Designing a nanobody against the YozE SAM-like domain-containing protein from Spirosoma

Target sequence: MRFIAVYNQLQTATGVGFDSLIDALDFLFWGYEDDDLTPQGIYDALTDESIPYDHAGKPVTGSSLDSIRSIAKAYLKTSYRFSGLIPPGNVD

Starting nanobody, numbered sequentially along the chain: QLQLVESGGGLVQAGGSLRLSCTASGSIQNAGWFRQGPGKEREFVAYILGGGTNTYYADSVKGRFTISRDNAKNTLYLQMNSLKSEDTAVYYCAAKTKRNRYALVWGKGTRVTVSS

Computed backbone of the complex, before any changes:
Amino acid sequence: MRFIAVYNQLQTATGVGFDSLIDALDFLFWGYEDDDLTPQGIYDALTDESIPYDHAGKPVTGSSLDSIRSIAKAYLKTSYRFSGLIPPGNVD
Amino acid sequence: QLQLVESGGGLVQAGGSLRLSCTASGSIQNAGWFRQGPGKEREFVAYILGGGTNTYYADSVKGRFTISRDNAKNTLYLQMNSLKSEDTAVYYCAAKTKRNRYALVWGKGTRVTVSS
């Protein structure tokens, strides 16, 4: 999983992984449109870069690059530990 | 069932410009452009989210290509400037709808050839 969509749902910050940037973006877009989640952004585990999510050109509350990276890395650590897979090189 | 038709492809000299269009038979939401060069796999070029101006680009086209849309016409555009021979490919429009969020619907493609 290269792209981690990071969001708030039910007052919990979490992430979910995708193989493509487009699928991560679509997940955040529809989740916000349906009032199911509040997007923060996307972490690219290959490049160690974070992209804040702006909805209709406006920032969504609570987004920061450090928060996006921290939540995404926590998700990846838990996901790889549970699955037994080795994470990408920029995730501890 | 949604149908997408690309147009605007052709032969252009390196350094030139082309504008691709993709007309949808109905309302589209998140949509983008992909391309497949000779002997290569299909690759992402640009994506635009529904509801506005959120755009995303492959690194190879950043600063040269601009994706845009006209929702009143159900039309997606790709403005391609400063074209290079490496941009030679079949360009595909692809979109998701509110009713079908699971998978992209694809157009049949339009060929772009950049000569040196």

Every structure and effect described here comes from computational prediction, not measurement.

1. Problem: Is the binder's Q29V variant predicted to bind the target more strongly? Solution: Yes, it appears to, and it becomes the running best. Q29 rests on target W30, while valine touches both F29 and W30, so a compact hydrophobic side chain probably suits this aromatic patch of helix. Binder N54 loses a hydrogen bond to the target's A56 backbone.

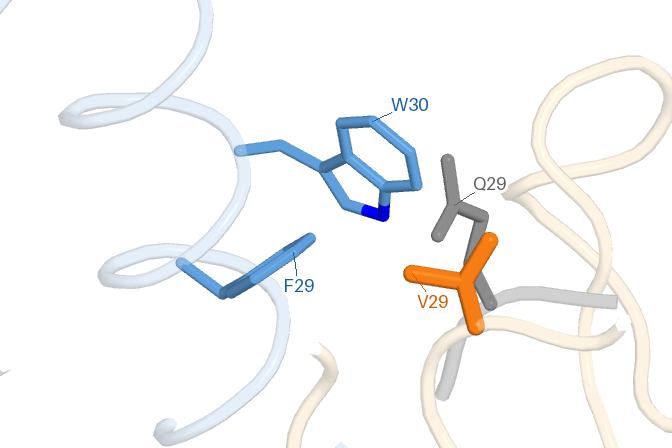
Q29V beside target F29 and W30, with the old side chain gray, the new one orange and target residues blue. Only one of the repeated predictions is pictured each time, with dashes for its possible hydrogen bonds; some don't hold up in repeat predictions, and the text doesn't count them.

2. Problem: Would G52E disrupt binding to the target? Solution: No, predicted binding looks undisturbed. Neither glycine nor glutamate keeps a steady contact with the target, although binder N54 stops packing against target D54. The mutation is not kept.

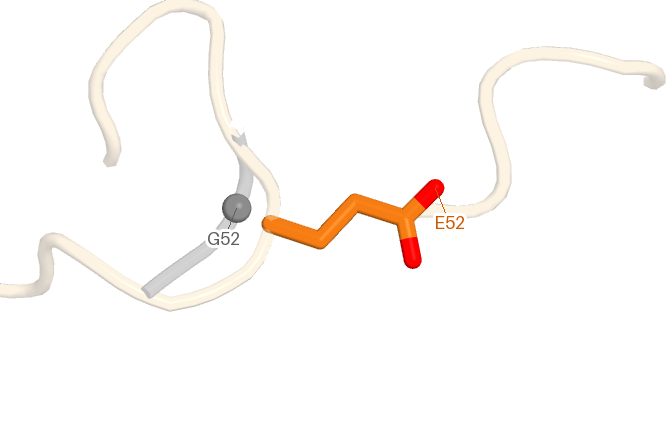
G52E, with no target residue near enough to draw.

3. Problem: Is the effect of Y56M on affinity enhancing, neutral or detrimental? Solution: Strongly detrimental in the prediction, so Y56 stays. Tyrosine lies against target L25 and I51. Methionine keeps both and adds L21, and binder K96 gains a salt bridge to target D23. These contacts do not explain the drop; perhaps a flexible chain cannot replace the broad, rigid ring.

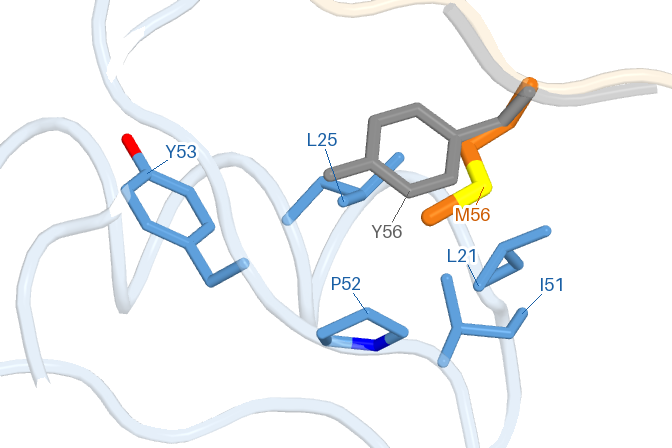
Y56M with target L21, L25 and I51.

4. Problem: Is the variant with L49I and R101K predicted to bind more strongly? Solution: No, it is expected to bind far more weakly and is dropped. L49 meets target F29 and Y53, but isoleucine reaches only Y53. Lysine, like arginine, rests on target W30 and pairs with D34, while binder K96 gains a salt bridge to target D23. The lost aromatic contact may matter, but neither mutation is tested alone.

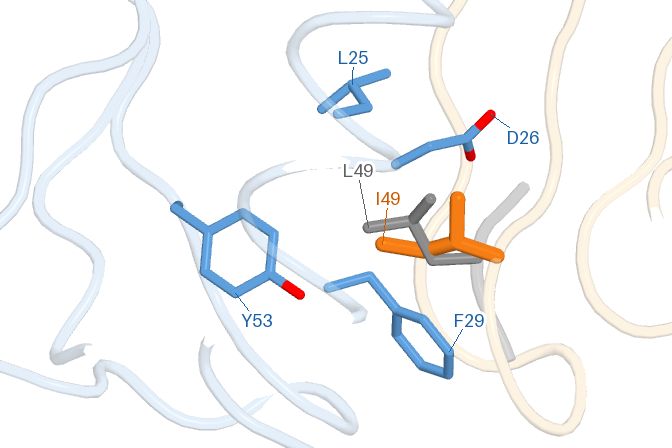
L49I with target L25, D26, F29 and Y53.

5. Problem: Would Y47R with T97W disrupt binding? Solution: Yes, predicted binding is severely disrupted, and both are discarded. Y47 sits against target I22 and D26 and hydrogen-bonds to D26, whereas T97 only grazes target W30. The variant cannot be placed reliably on the target, so its contacts are unknown and either mutation could be responsible.

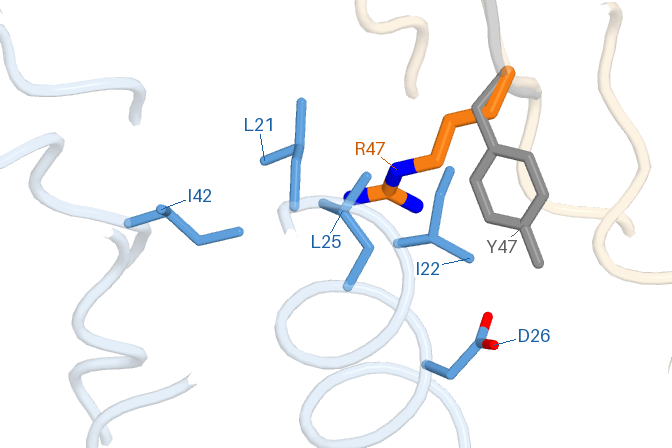
Y47R laid onto the earlier design's pose, near target I22, L25 and D26.

6. Problem: Are G50I and Y56H together enhancing, neutral or detrimental? Solution: Highly detrimental to modelled affinity, so neither is kept. Isoleucine presses on target F29, which glycine only brushes, but binder L49 loses its own contact with that ring. At binder position 56, histidine keeps target L25 and trades I51 for L21. Either rearrangement could weaken the hydrophobic packing.

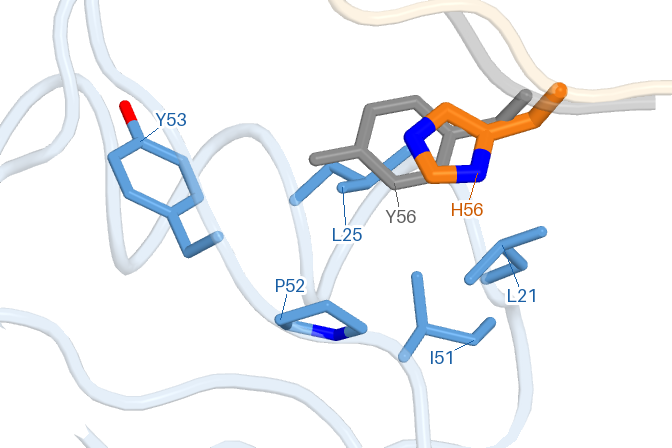
Y56H with target L21, L25 and I51.

7. Problem: Are T53G and N54G together predicted to strengthen binding? Solution: Yes, modelled binding is stronger, and both join the running best. T53 touches target A56 and G57 and hydrogen-bonds to the G57 backbone, while N54 touches target D54 and bonds to its backbone. Both glycines merely skim target D54, and G53 also skims H55. However, binder G51 and G52 gain backbone hydrogen bonds to target H55 and A56 respectively, and binder L49 reaches target L25. A more flexible loop may settle into a better fit.

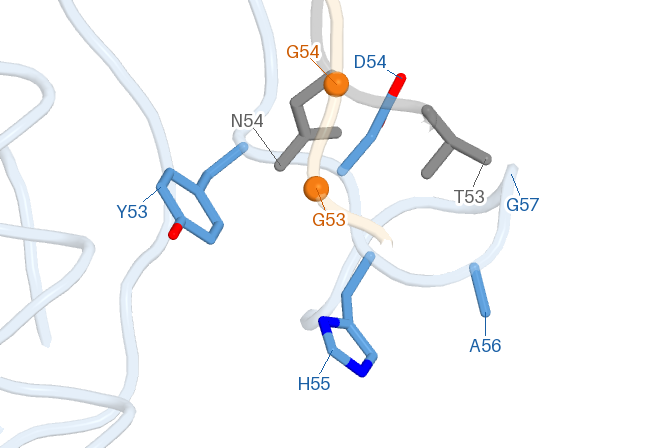
T53G and N54G beside the target loop from Y53 to G57.

8. Problem: Would N30Y disrupt binding? Solution: Yes, computed binding is far weaker, so N30 stays. Asparagine hydrogen-bonds to target D26 and rests against F29, while the tyrosine variant has no dependable pose. A large ring probably cannot fit where the small amide makes its bond.

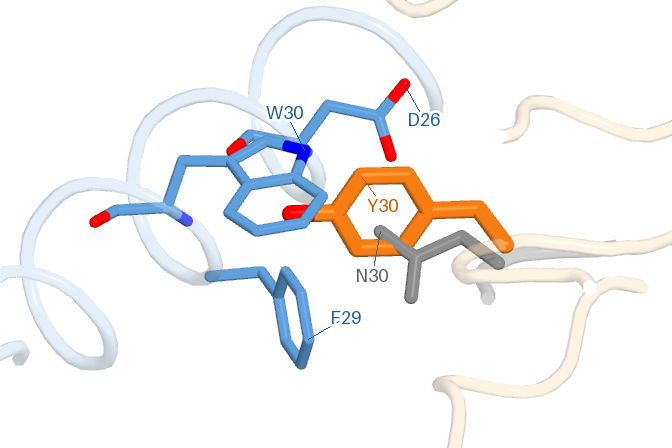
N30Y laid onto the earlier design's pose, near target D26, F29 and W30.

9. Problem: Is G51P with Y102N enhancing, neutral or detrimental? Solution: Detrimental to predicted affinity, and the pair is dropped. G51's backbone bond to target H55 and Y102's packing on target W30 disappear, with neither replacement holding a contact. Binder G52 also loses its bond to target A56. Binder Y56 gains a bond to the target's D54 backbone, but binder D59 nears the like-charged target E49. Either mutation may contribute.

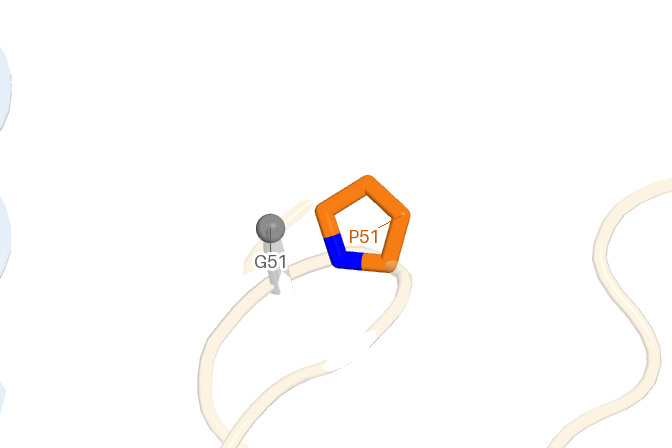
G51P, with no target residue close enough to show.

10. Problem: Is the variant with N30H and R101I predicted to bind more strongly? Solution: No, it is expected to bind far more weakly and is set aside. N30 bonds to target D26 and touches F29, while R101 lies on target W30 and forms a salt bridge with D34. No trustworthy pose emerges for the variant. Histidine's extra bulk and the loss of arginine's charge are both plausible causes.

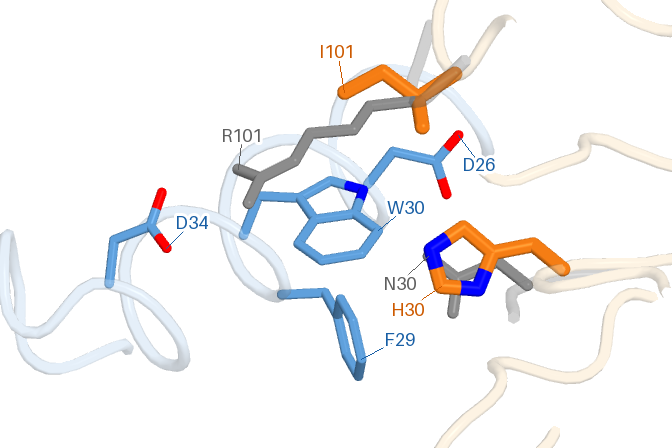
N30H and R101I with target D26, F29, W30 and D34.

11. Problem: Would G52V disrupt binding? Solution: No, modelled binding looks about the same, and the running best stands. Valine preserves glycine's backbone bond to target A56 and adds packing on H55 and A56. Binder G54 and Y56 gain bonds to the target's D54 backbone, but binder L49 leaves target L25 and binder G51 loses its bond to target H55. Gains and losses may cancel.

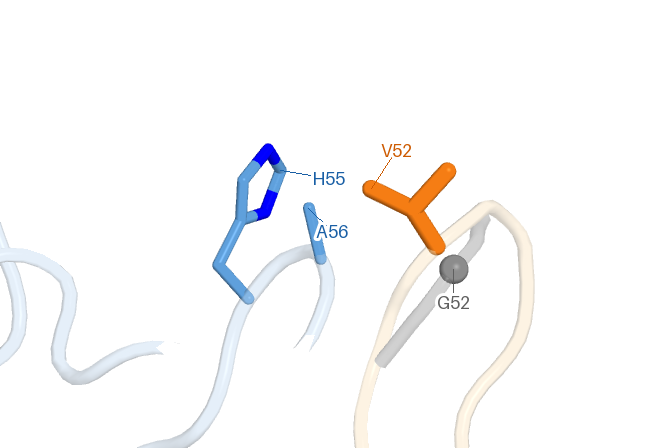
G52V with target H55 and A56.

12. Problem: Is G53Q with Y56V enhancing, neutral or detrimental? Solution: Very detrimental to computed affinity, so neither carries forward. G53 only brushes target D54 and H55, whereas glutamine leans on H55 and makes a backbone bond with A56. Binder G51 and G52, however, lose their bonds to that loop. Valine keeps Y56's contact with target L25 but loses I51. The round cannot separate these effects.

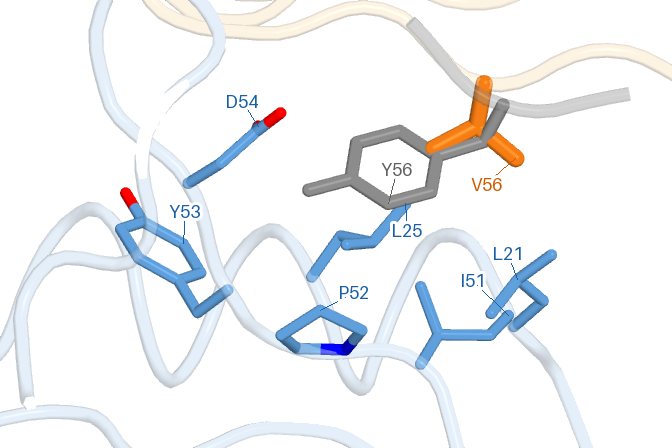
Y56V with target L21, L25 and I51.

13. Problem: Is the variant with G53D and L104F predicted to bind more strongly? Solution: Yes, it appears to, and it becomes the running best. Where glycine hardly touches the target, aspartate nestles against target F29, Y53 and H55, hydrogen-bonding to the last two. Phenylalanine reaches hydrophobic target I22, whereas L104 has no steady contact. Binder K96 loses its packing on target D26. Both mutations look useful, but neither can be credited alone.

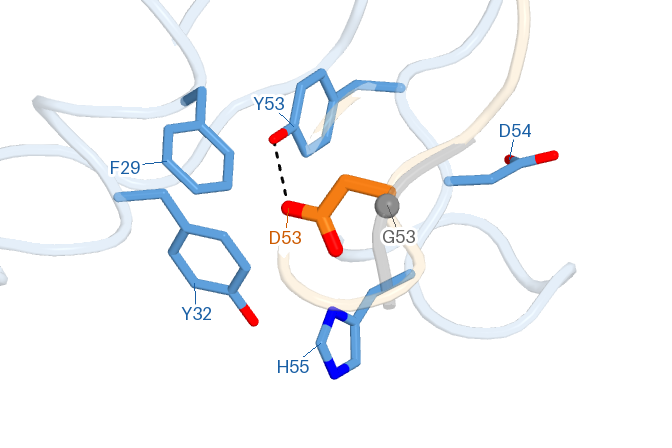
G53D with target F29, Y53 and H55.

14. Problem: Would N30T with Y102L disrupt binding? Solution: Yes, predicted binding falls sharply, and both are rejected. N30 bonds to target D26 and touches F29, and Y102 lies against target D26 and W30. The variant's placement is too uncertain to read contacts from. Losing the amide, the aromatic ring or both may loosen the hold on this helix.

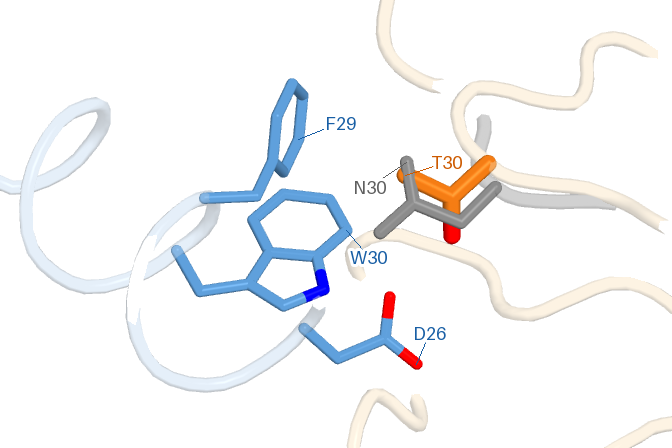
N30T with target D26, F29 and W30.

15. Problem: Is G54R enhancing, neutral or detrimental? Solution: Strongly detrimental to predicted affinity, so G54 stays. Arginine turns a glancing contact with target D54 into packing and a salt bridge. Yet binder G51 and G52 lose their bonds to target H55 and A56, and binder D53 leaves target F29. The loop shape that glycine allows seems worth more than the charge pair.

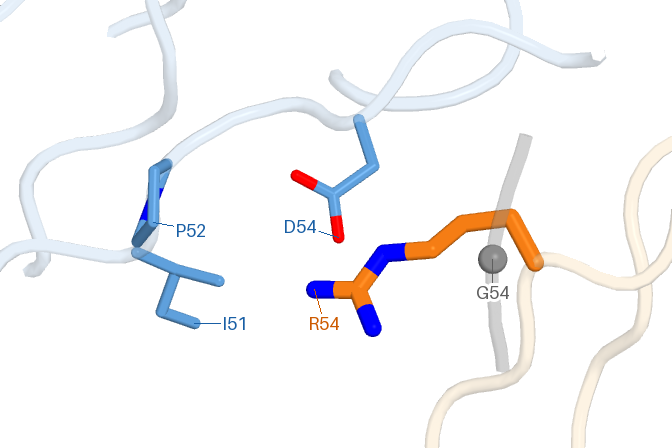
G54R with target I51, P52 and D54.

16. Problem: Are G50P and G52E together predicted to strengthen binding? Solution: No, modelled binding is weaker, and neither is kept. Proline packs against target F29, which glycine only grazes, and glutamate keeps the backbone bond to target A56 while adding packing there. Binder F44 and Y47 gain target L21 and L25 respectively, but binder L49, D53 and K98 lose target L25, F29 and W30 respectively. G52E's neutrality in round 2 casts suspicion on proline, though the loop has since changed.

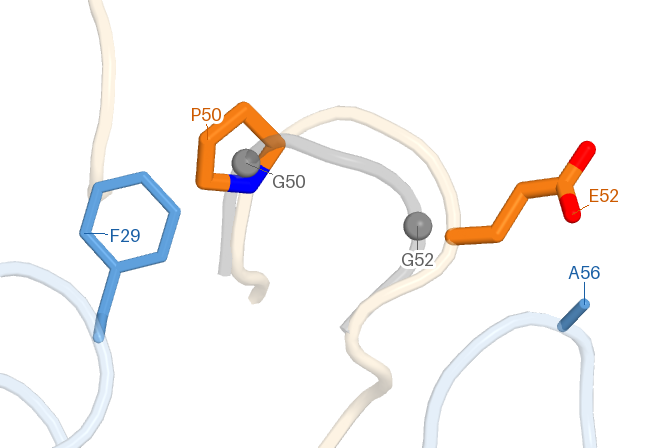
G50P and G52E with target F29 and A56.

17. Problem: Would Y56M disrupt binding in the present running best? Solution: Yes, predicted binding is again far weaker, and tyrosine stays. Y56 now touches only target L25, while methionine adds L21 and I51. However, binder G51 and G52 lose their bonds to target H55 and A56, and binder D53 loses target F29. Tyrosine may help position the neighbouring loop.

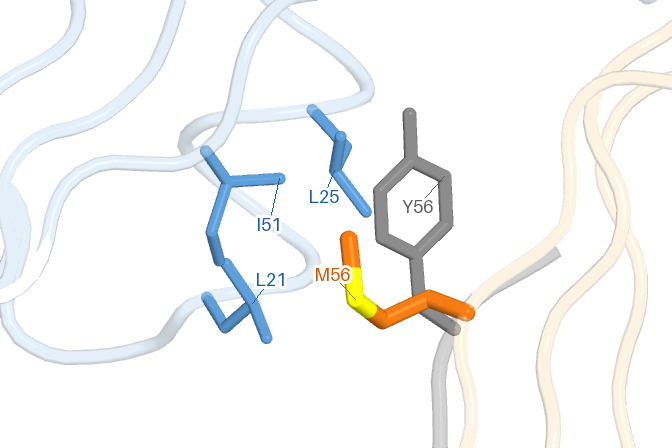
Y56M beside target L21, L25 and I51.

18. Problem: Is G50P with G51A enhancing, neutral or detrimental? Solution: Highly detrimental to computed affinity, leaving the running best unchanged. Proline firms up glycine's faint contact with target F29, but binder L49 and D53 both lose that ring, and L49 also leaves target L25. Alanine gives up G51's bond to target H55 and only skims A56. Either mutation may restrict a loop that needs to bend.

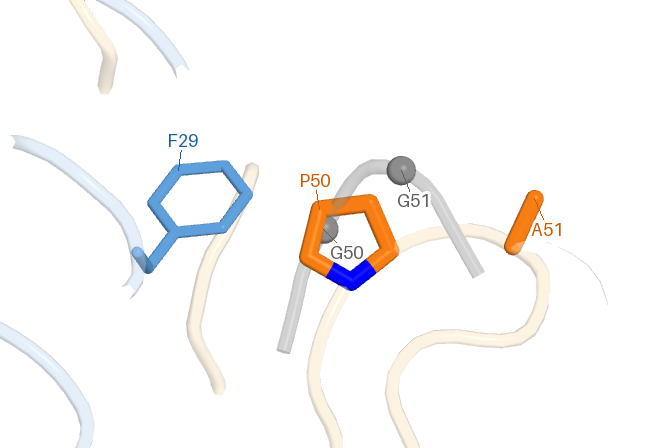
G50P and G51A with target F29.

The best design overall carries Q29V, T53D (by way of glycine), N54G and L104F. It has a confidently modelled interface and is predicted to bind far better than the start.

Final sequence: QLQLVESGGGLVQAGGSLRLSCTASGSIVNAGWFRQGPGKEREFVAYILGGGDGTYYADSVKGRFTISRDNAKNTLYLQMNSLKSEDTAVYYCAAKTKRNRYAFVWGKGTRVTVSS

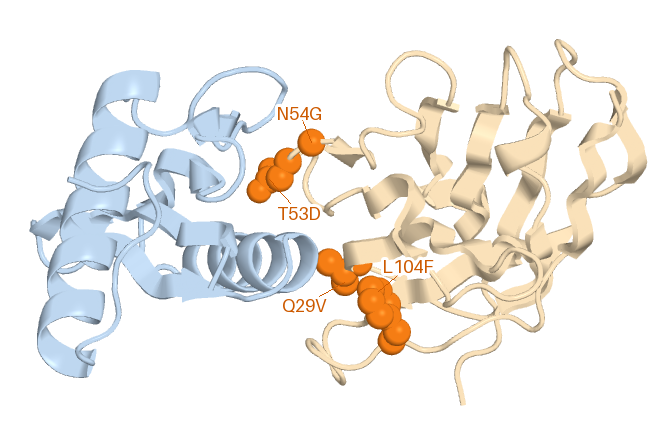
The final complex, with the target pale blue, the binder pale orange and side chains that differ from the start as orange spheres.

The predictions favor hydrophobic and aromatic side chains over the target's helical face: binder F34, F44, Y47 and F104 on target I22, binder L49 and Y56 on target L25, and binder V29, L49, K98 and Y102 across target F29 and W30. They also favor partners for its acids, with hydrogen bonds from binder N30 and Y47 and a salt bridge from K96 to target D26, and another salt bridge from binder R101 to target D34. At the target's loop from Y53 to A56, they favor a glycine-rich binder loop offering backbone hydrogen bonds, with a short polar D53. Binder position 52 tolerates some change.

The predictions disfavor replacing binder N30 or Y56 and putting arginine at 54. Changes at binder G50 and G51 also fare poorly, though they are tested only in pairs. Above all, they discourage new contacts that come at the cost of the loop's backbone bonds or the existing packing on target F29.